Q: Which surface of the target does this minibinder cover?

A: It covers an exposed strand and neighboring loops of a YugN-like family protein from Paenibacillus. A binder strand pairs with the target strand, and a helix lies alongside. All structures and outcomes here are computed predictions, not laboratory measurements.

Q: The target sequence is: MIIENSGLIGLESDLAYLDEAMEKLGFFRGQWEYYRATYDLKLETGSEDYYLRINTRVKEGKLEKPDAILAIEAVYMGRASFPHGLDYETPIPQAQLNTATQRLHQLKEALSA

The starting binder is: GVSKEYIEYYKQEAKEMNKETEEEGKPIDPYYFFFNVPDTDNPSERVILKFVYKDGEIKLIKQ

Predicted complex (target, then binder):
């Protein structure tokens, strides 16, 4: 499920600040290489797990330099289907969508300050 | 640690990411891919898997 109107697309931050802001909101850096990183928030239901995933791309510098500049490129959700990755077709339950929306709002505030 | 099934999944993910970097230009050799994943035996804990692309191959590097 793509989240198109988060207000996050194109916001920039250095890595050190972004990692701290993400961690405070329960995200962790899920996968990365020199020029891209994803951040994941796990949303548990007791039976199924869902993830809020945020893709970033390096605009300046290189990961994992703390002063590298990252820009948010995409925000989306999926159901955990490991070891087959995320399932993007199953609808996200309303409770998890509400939590994700609140966390995205908080992240936008942190990155817009 | 991380089960063989999950390691194989993330190895395939690293291969796909490497194809993307190759299409954008030759990958730097060596080139590293990182995955932050749950420990299979203790899911409340996390492990960082590190893969290296070198000499045309993707290999898991210890943690």
């Amino acid at each position: 499920m793509i989240i198109e109107n988060s207000g996050l697309i194109g916001l920039e931050s250095d890595l050190a600040y972004l990692d701290e802001a993400m961690e405070k909101l329960g995200f962790f850096r899920g996968q990365w290489e020199y020029y891209r990183a994803t951040y994941d928030l796990k949303l548990e239901t007791g039976s199924e797990d869902y993830y809020l995933r945020i893709n970033t791309r390096v605009k300046e510098g290189k990961l994992e330099k703390p002063d590298a500049i990252l820009a948010i490129e995409a925000v989306y959700m999926g159901r955990a289907s490991f070891p087959h990755g995320l399932d993007y077709e199953t609808p996200i339950p309303q409770a998890q969508l509400n939590t994700a929306t609140q966390r995205l709002h908080q992240l936008k505030e942190a990155l817009s300050a | 640690g991380v089960s063989k099934e999950y390691i194989e999944y993330y190895k395939q993910e690293a291969k796909e990411m490497n194809k993307e970097t190759e299409e954008e230009g030759k990958p730097i050799d060596p080139y590293y891919f990182f995955f932050n994943v749950p420990d299979t035996d203790n899911p409340s804990e996390r492990v960082i898997l590190k893969f290296v692309y070198k000499d045309g191959e993707i290999k898991l590097i210890k943690q």

The first round swaps binder residues Gln12→Asn, Glu20→Lys and Tyr32→Arg. What happens?

A: Gln12 has no steady contact, Glu20 forms a salt bridge with target Arg36, and Tyr32 grazes target Trp32, Glu33 and Tyr34. The ranking hardly moves, so the start remains the current lead. The bridge is lost, but binder Thr21 gains a hydrogen bond to that arginine, perhaps compensating.

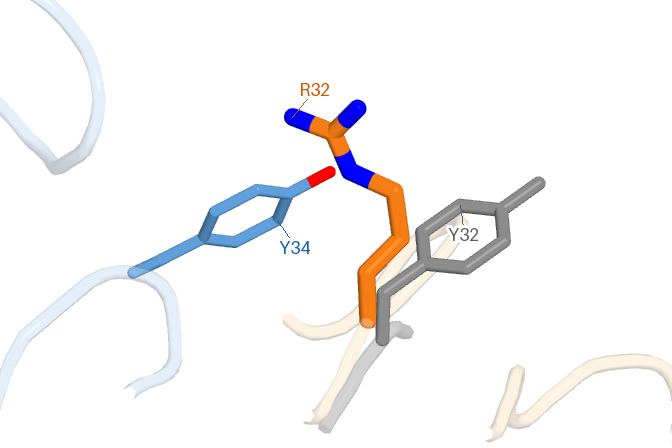
Tyr32→Arg beside target Tyr34, with the old side chain gray, the new one orange and target residues blue. Each close-up shows one of several predicted models, with close polar atoms joined by dashes; the text counts only contacts that most of the models share.

Q: What about Tyr6→Glu, Glu20→Lys and Asn36→Arg?

A: Tyr6 rests on target Phe82 and Pro83, and Glu20 pairs with target Arg36. Asn36 fits against target Phe28 and Gly30 and hydrogen-bonds to the target backbone at Arg29 and Gly30. This design ranks far lower. It has no reliably predicted placement, so no single swap can be blamed.

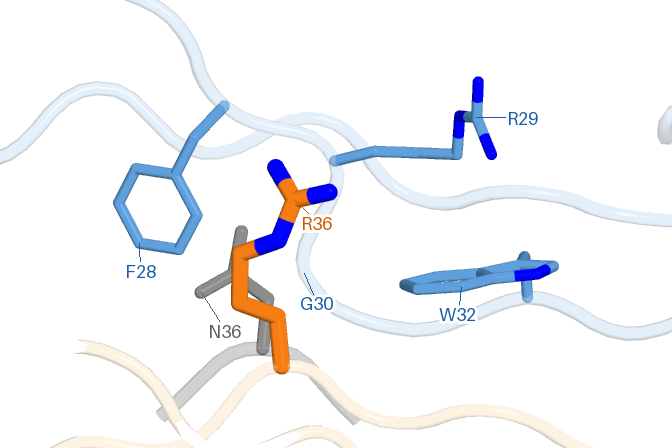
Asn36→Arg with target Phe28, Arg29, Gly30 and Trp32.

Q: And Tyr31→Phe?

A: Tyr31 lies against target Glu33 and Tyr34, hydrogen-bonding to the glutamate. Predicted affinity is about the same. Phenylalanine loses that bond, keeps the packing and reaches target Tyr35, suggesting the hydroxyl is dispensable.

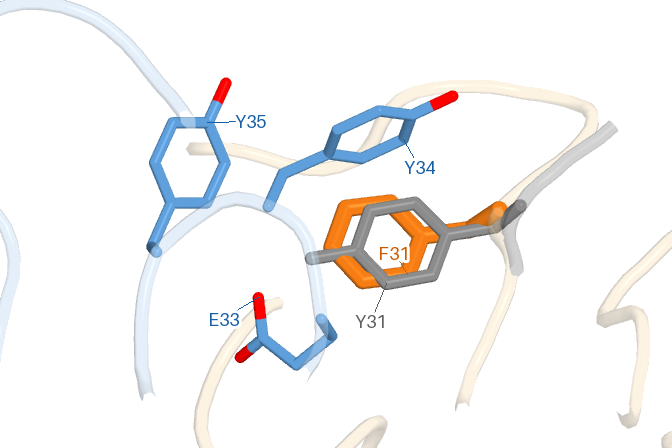
Tyr31→Phe with target Glu33, Tyr34 and Tyr35.

Q: How do Tyr9→His, Tyr32→Leu and Asn36→His fare?

A: Tyr9 covers target Phe82 through Gly85, Tyr32 makes only glancing contact, and Asn36 bonds to the target backbone. Predicted affinity is far lower, with no dependable binding arrangement. Both rounds replacing Asn36 end this way, hinting that its small amide matters, though neither isolates it.

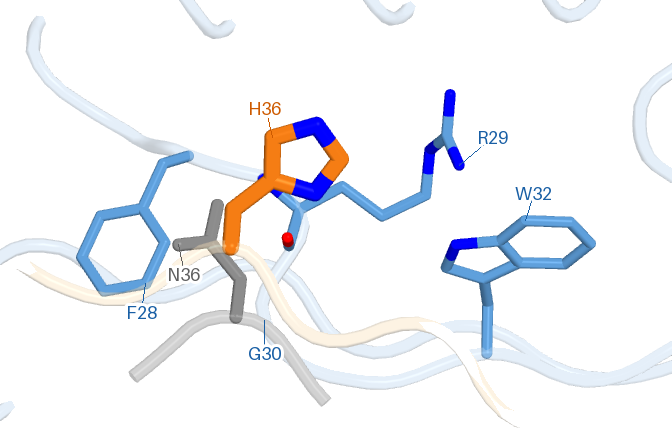
Asn36→His near target Phe28, Arg29, Gly30 and Trp32.

Q: What does Met17→Gln do?

A: Met17, on the helix, leans on target Glu33. The swap is computed to be neutral. Glutamine only brushes the target, while binder Tyr31 picks up target Tyr35, so the methionine's packing seems replaceable.

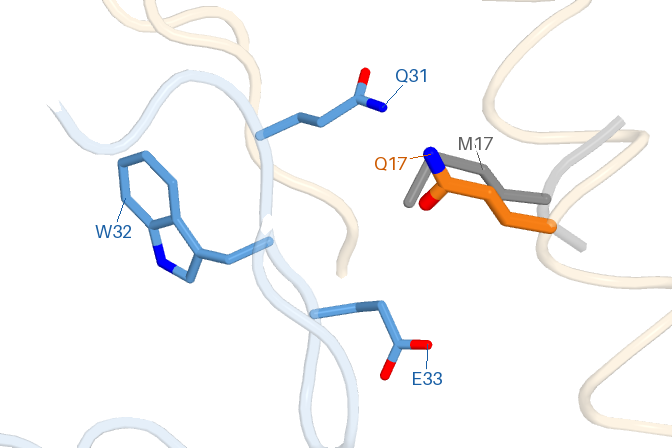
Met17→Gln with target Gln31, Trp32 and Glu33.

Q: And Tyr6→Trp, Met17→Glu and Pro30→Ala together?

A: Tyr6 touches target Phe82 and Pro83, Met17 meets target Glu33, and Pro30 skims target Tyr34. The design is predicted to bind more weakly. Binder Glu17 gains a salt bridge to target Arg36 but sits near the negative target Glu33. Repulsion may contribute, as may the tryptophan's missing contact with target Pro83.

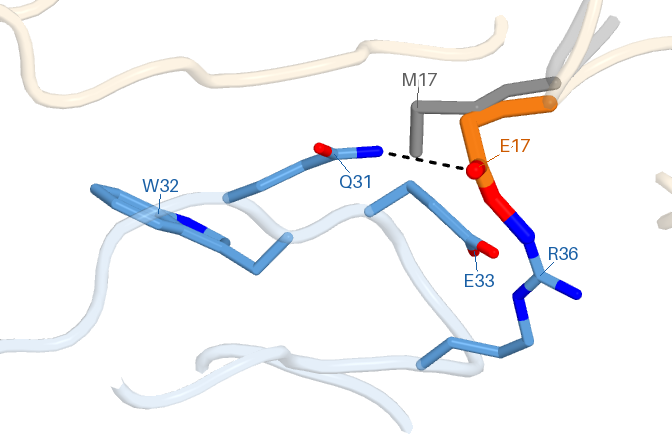
Met17→Glu among target Gln31, Trp32, Glu33 and Arg36.

Q: What about Tyr32→Val?

A: Tyr32, in the pairing strand, scarcely reaches the target. The swap ranks higher and gives a new current lead. Valine settles against target Tyr34. Its short, branched side chain suits a strand and probably fits here better than tyrosine or arginine.

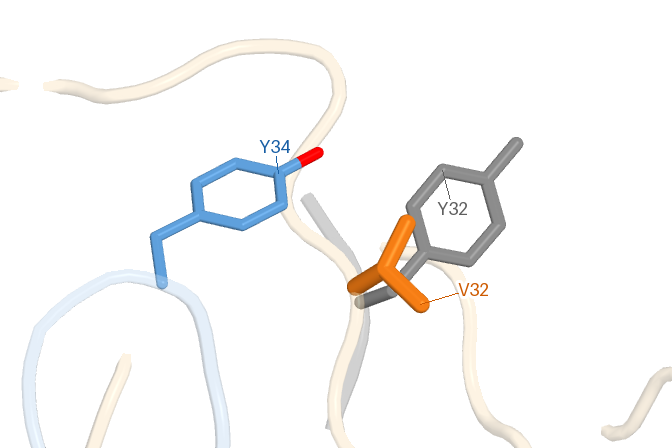
Tyr32→Val beside target Tyr34.

Q: On that design, what do Lys4→Glu, Thr21→Ala and Ile28→Glu do?

A: Lys4 and Thr21 lack steady contacts, while Ile28, in a loop, lies against target Tyr34 and Tyr35. Predicted affinity is higher, and all three swaps carry forward. Binder Glu28 keeps the packing and hydrogen-bonds to target Tyr35, although binder Glu20 loses its salt bridge. The new bond may explain the gain, but the swaps come together.

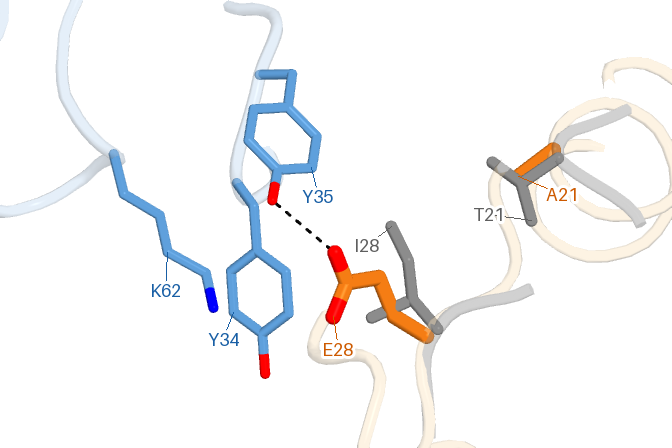
Ile28→Glu and Thr21→Ala with target Tyr34, Tyr35 and Lys62.

Q: What follows from Glu28→Met?

A: Glu28 holds those two target tyrosines. The swap is predicted to weaken binding greatly. Methionine makes no lasting contact, which suggests that glutamate's polar tip helps anchor this loop.

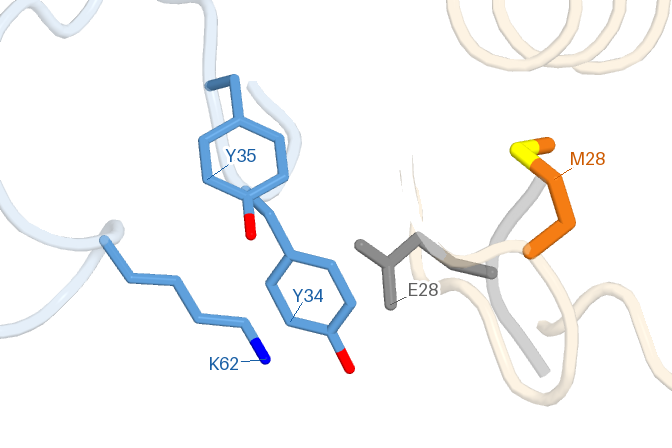
Glu28→Met with target Tyr34, Tyr35 and Lys62.

Q: And from Phe35→Val?

A: Phe35, in the pairing strand, lies over target Gln31. The design ranks far lower. Valine still touches that glutamine, but binder Phe33 loses target Glu33 and binder Pro38 loses target Phe82. The larger ring may support the surrounding interface.

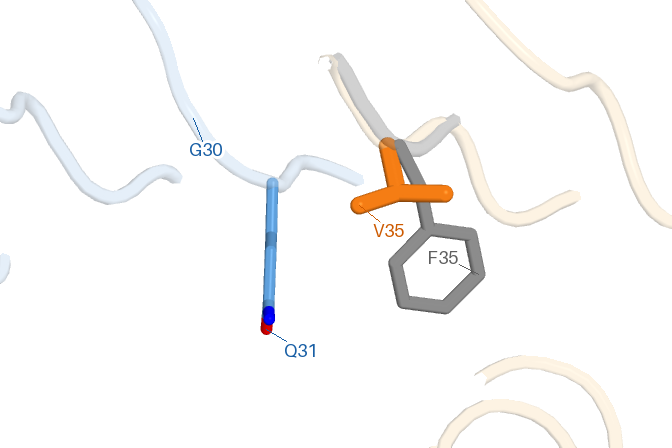
Phe35→Val beside target Gly30 and Gln31.

Q: How does Tyr6→Gln compare with the current lead?

A: Tyr6 sits against target Phe82 and Pro83. Predicted affinity is essentially unchanged. Glutamine gives up the phenylalanine but touches the proline and hydrogen-bonds to its backbone, plausibly an even trade.

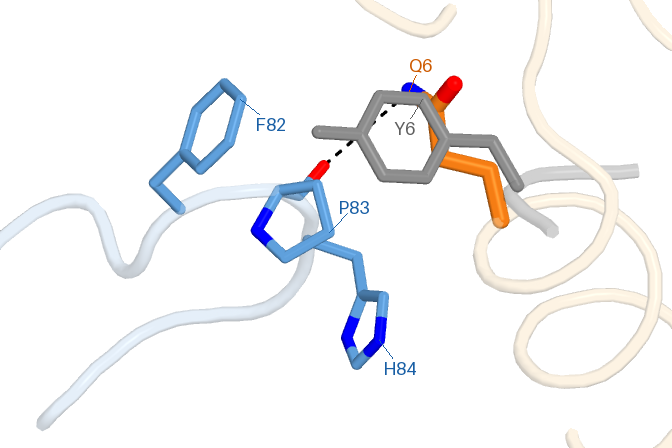
Tyr6→Gln with target Phe82, Pro83 and His84.

Q: What about Phe33→Ile?

A: Phe33 presses on target Glu33 from the pairing strand. The swap is computed to be unfavorable. Isoleucine keeps that contact and others appear elsewhere, so the contacts do not explain the drop.

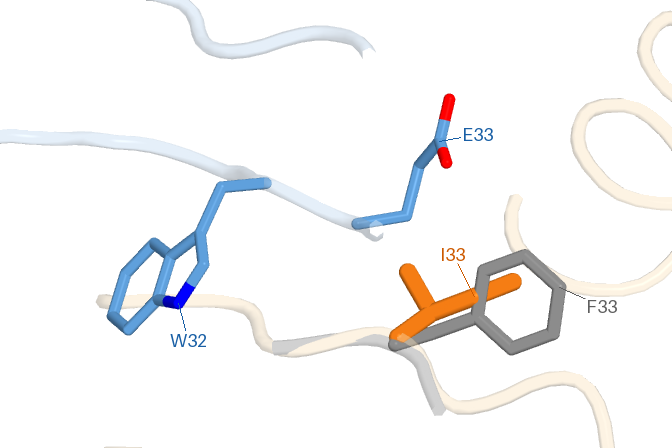
Phe33→Ile beside target Trp32 and Glu33.

Q: And Tyr31→Ile?

A: Tyr31 bonds to target Glu33 and rests against it and target Tyr34. This design is predicted to bind much more weakly. Isoleucine has no steady contact, and binder Pro30 loses a backbone hydrogen bond to target Tyr34. Since phenylalanine is tolerated, the aromatic ring is probably what counts.

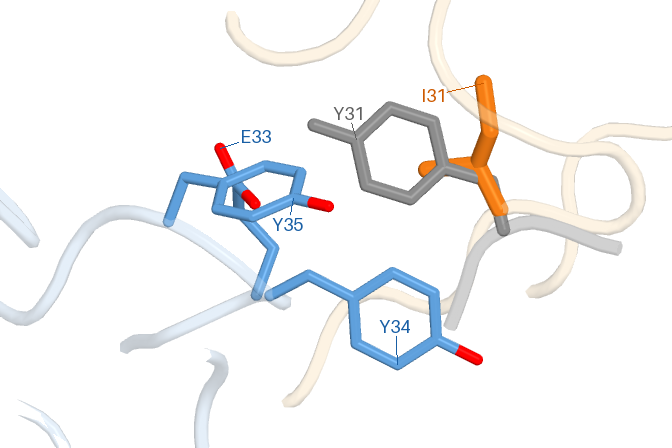
Tyr31→Ile with target Glu33, Tyr34 and Tyr35.

Q: What does Tyr6→Arg do?

A: It removes the ring lying on target Phe82 and Pro83. The design ranks about level with the current lead. Arginine only grazes the proline, while binder Met17 and Glu20 regain their starting contacts, possibly offsetting the loss.

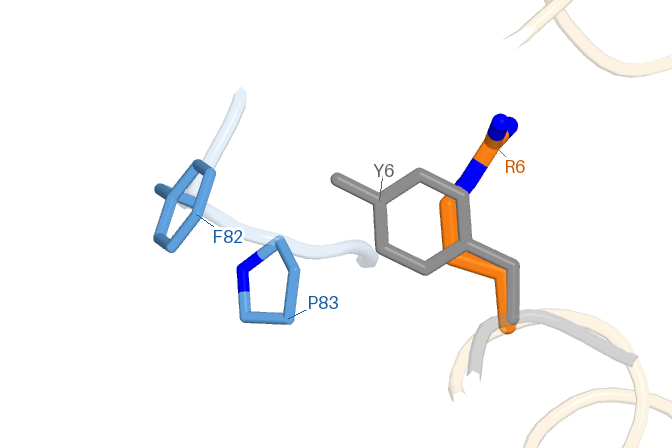
Tyr6→Arg near target Phe82 and Pro83.

Q: How about Tyr9→Trp?

A: In the current lead, Tyr9 contacts target Pro83 and His84. Predicted binding holds steady, so tyrosine stays. Tryptophan touches the same residues, and its extra bulk apparently adds little.

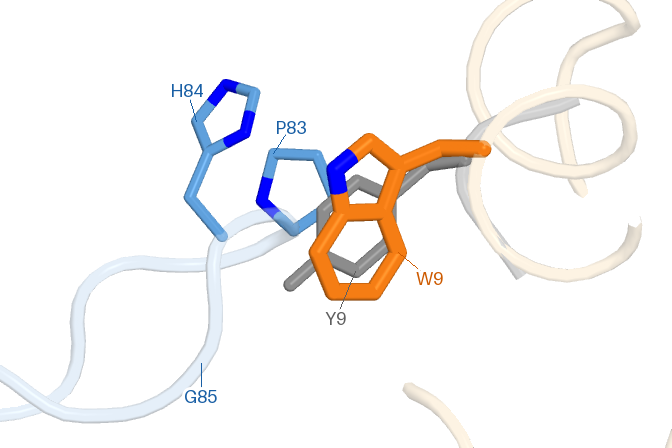
Tyr9→Trp with target Pro83, His84 and Gly85.

Q: And its neighbor, Tyr10→Leu?

A: Tyr10 only brushes target Phe82. Predicted affinity is lower with leucine. It makes no steady contact, and binder Tyr9 shifts from target Pro83 to Gly85. The ring may help seat the helix, though the contacts offer thin evidence.

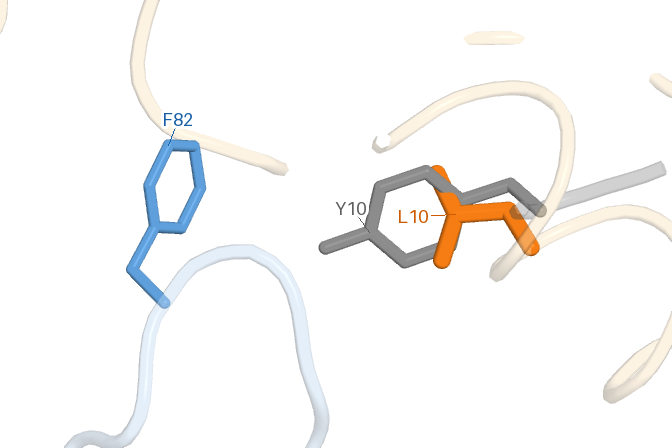
Tyr10→Leu near target Phe82.

Q: What does Tyr6→Glu do alone?

A: Tyr6 still rests on target Phe82 and Pro83. The swap is predicted to strengthen binding and joins the current lead. Glutamate lies against target His84 and hydrogen-bonds to it. Its carboxylate likely suits the histidine, which neither glutamine nor arginine engages. The earlier poor result containing this swap may therefore stem from Asn36→Arg, although the backgrounds differ.

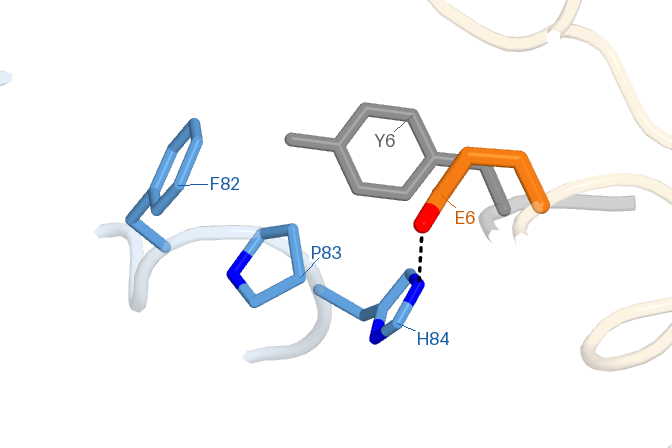
Tyr6→Glu with target Phe82, Pro83 and His84.

Q: Which design ranks highest overall?

A: This one, carrying Lys4→Glu, Tyr6→Glu, Thr21→Ala, Ile28→Glu and Tyr32→Val. It ranks far higher than the start, and its interface is confidently predicted. Its sequence is: GVSEEEIEYYKQEAKEMNKEAEEEGKPEDPYVFFFNVPDTDNPSERVILKFVYKDGEIKLIKQ

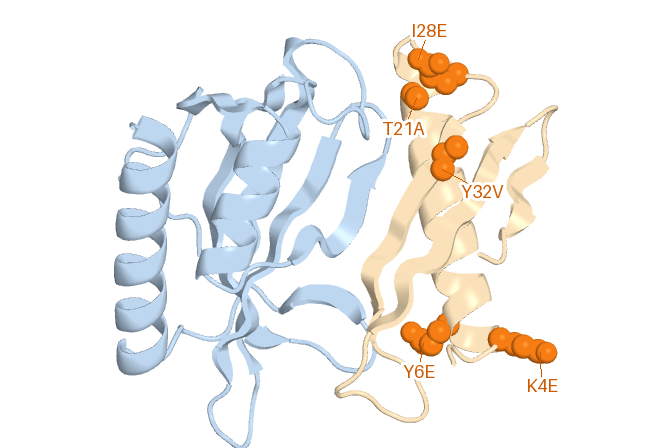
The final complex, with the target pale blue, the binder pale orange and side chains that differ from the start as orange spheres.

Q: What does this target want from a binder?

A: The predictions favor a strand that pairs through binder Phe34 and Asn36 with the backbone of target Trp32 and Gly30. Along that binder strand, they favor aromatic rings at 31, 33 and 35, a compact valine at 32 and probably asparagine at 36.

On the flanks they favor glutamates: binder Glu6 bonds to target His84, while binder Glu28 bonds to target Tyr35 and, in the final design, forms a salt bridge with target Lys62. Rings at binder positions 9 and 10 also lie against target His84.

The predictions argue against aliphatic replacements for the binder's rings at 10, 31, 33 and 35, and against methionine at 28. Less certainly, they discourage bulkier residues at 36 and a negative charge at 17, next to target Glu33.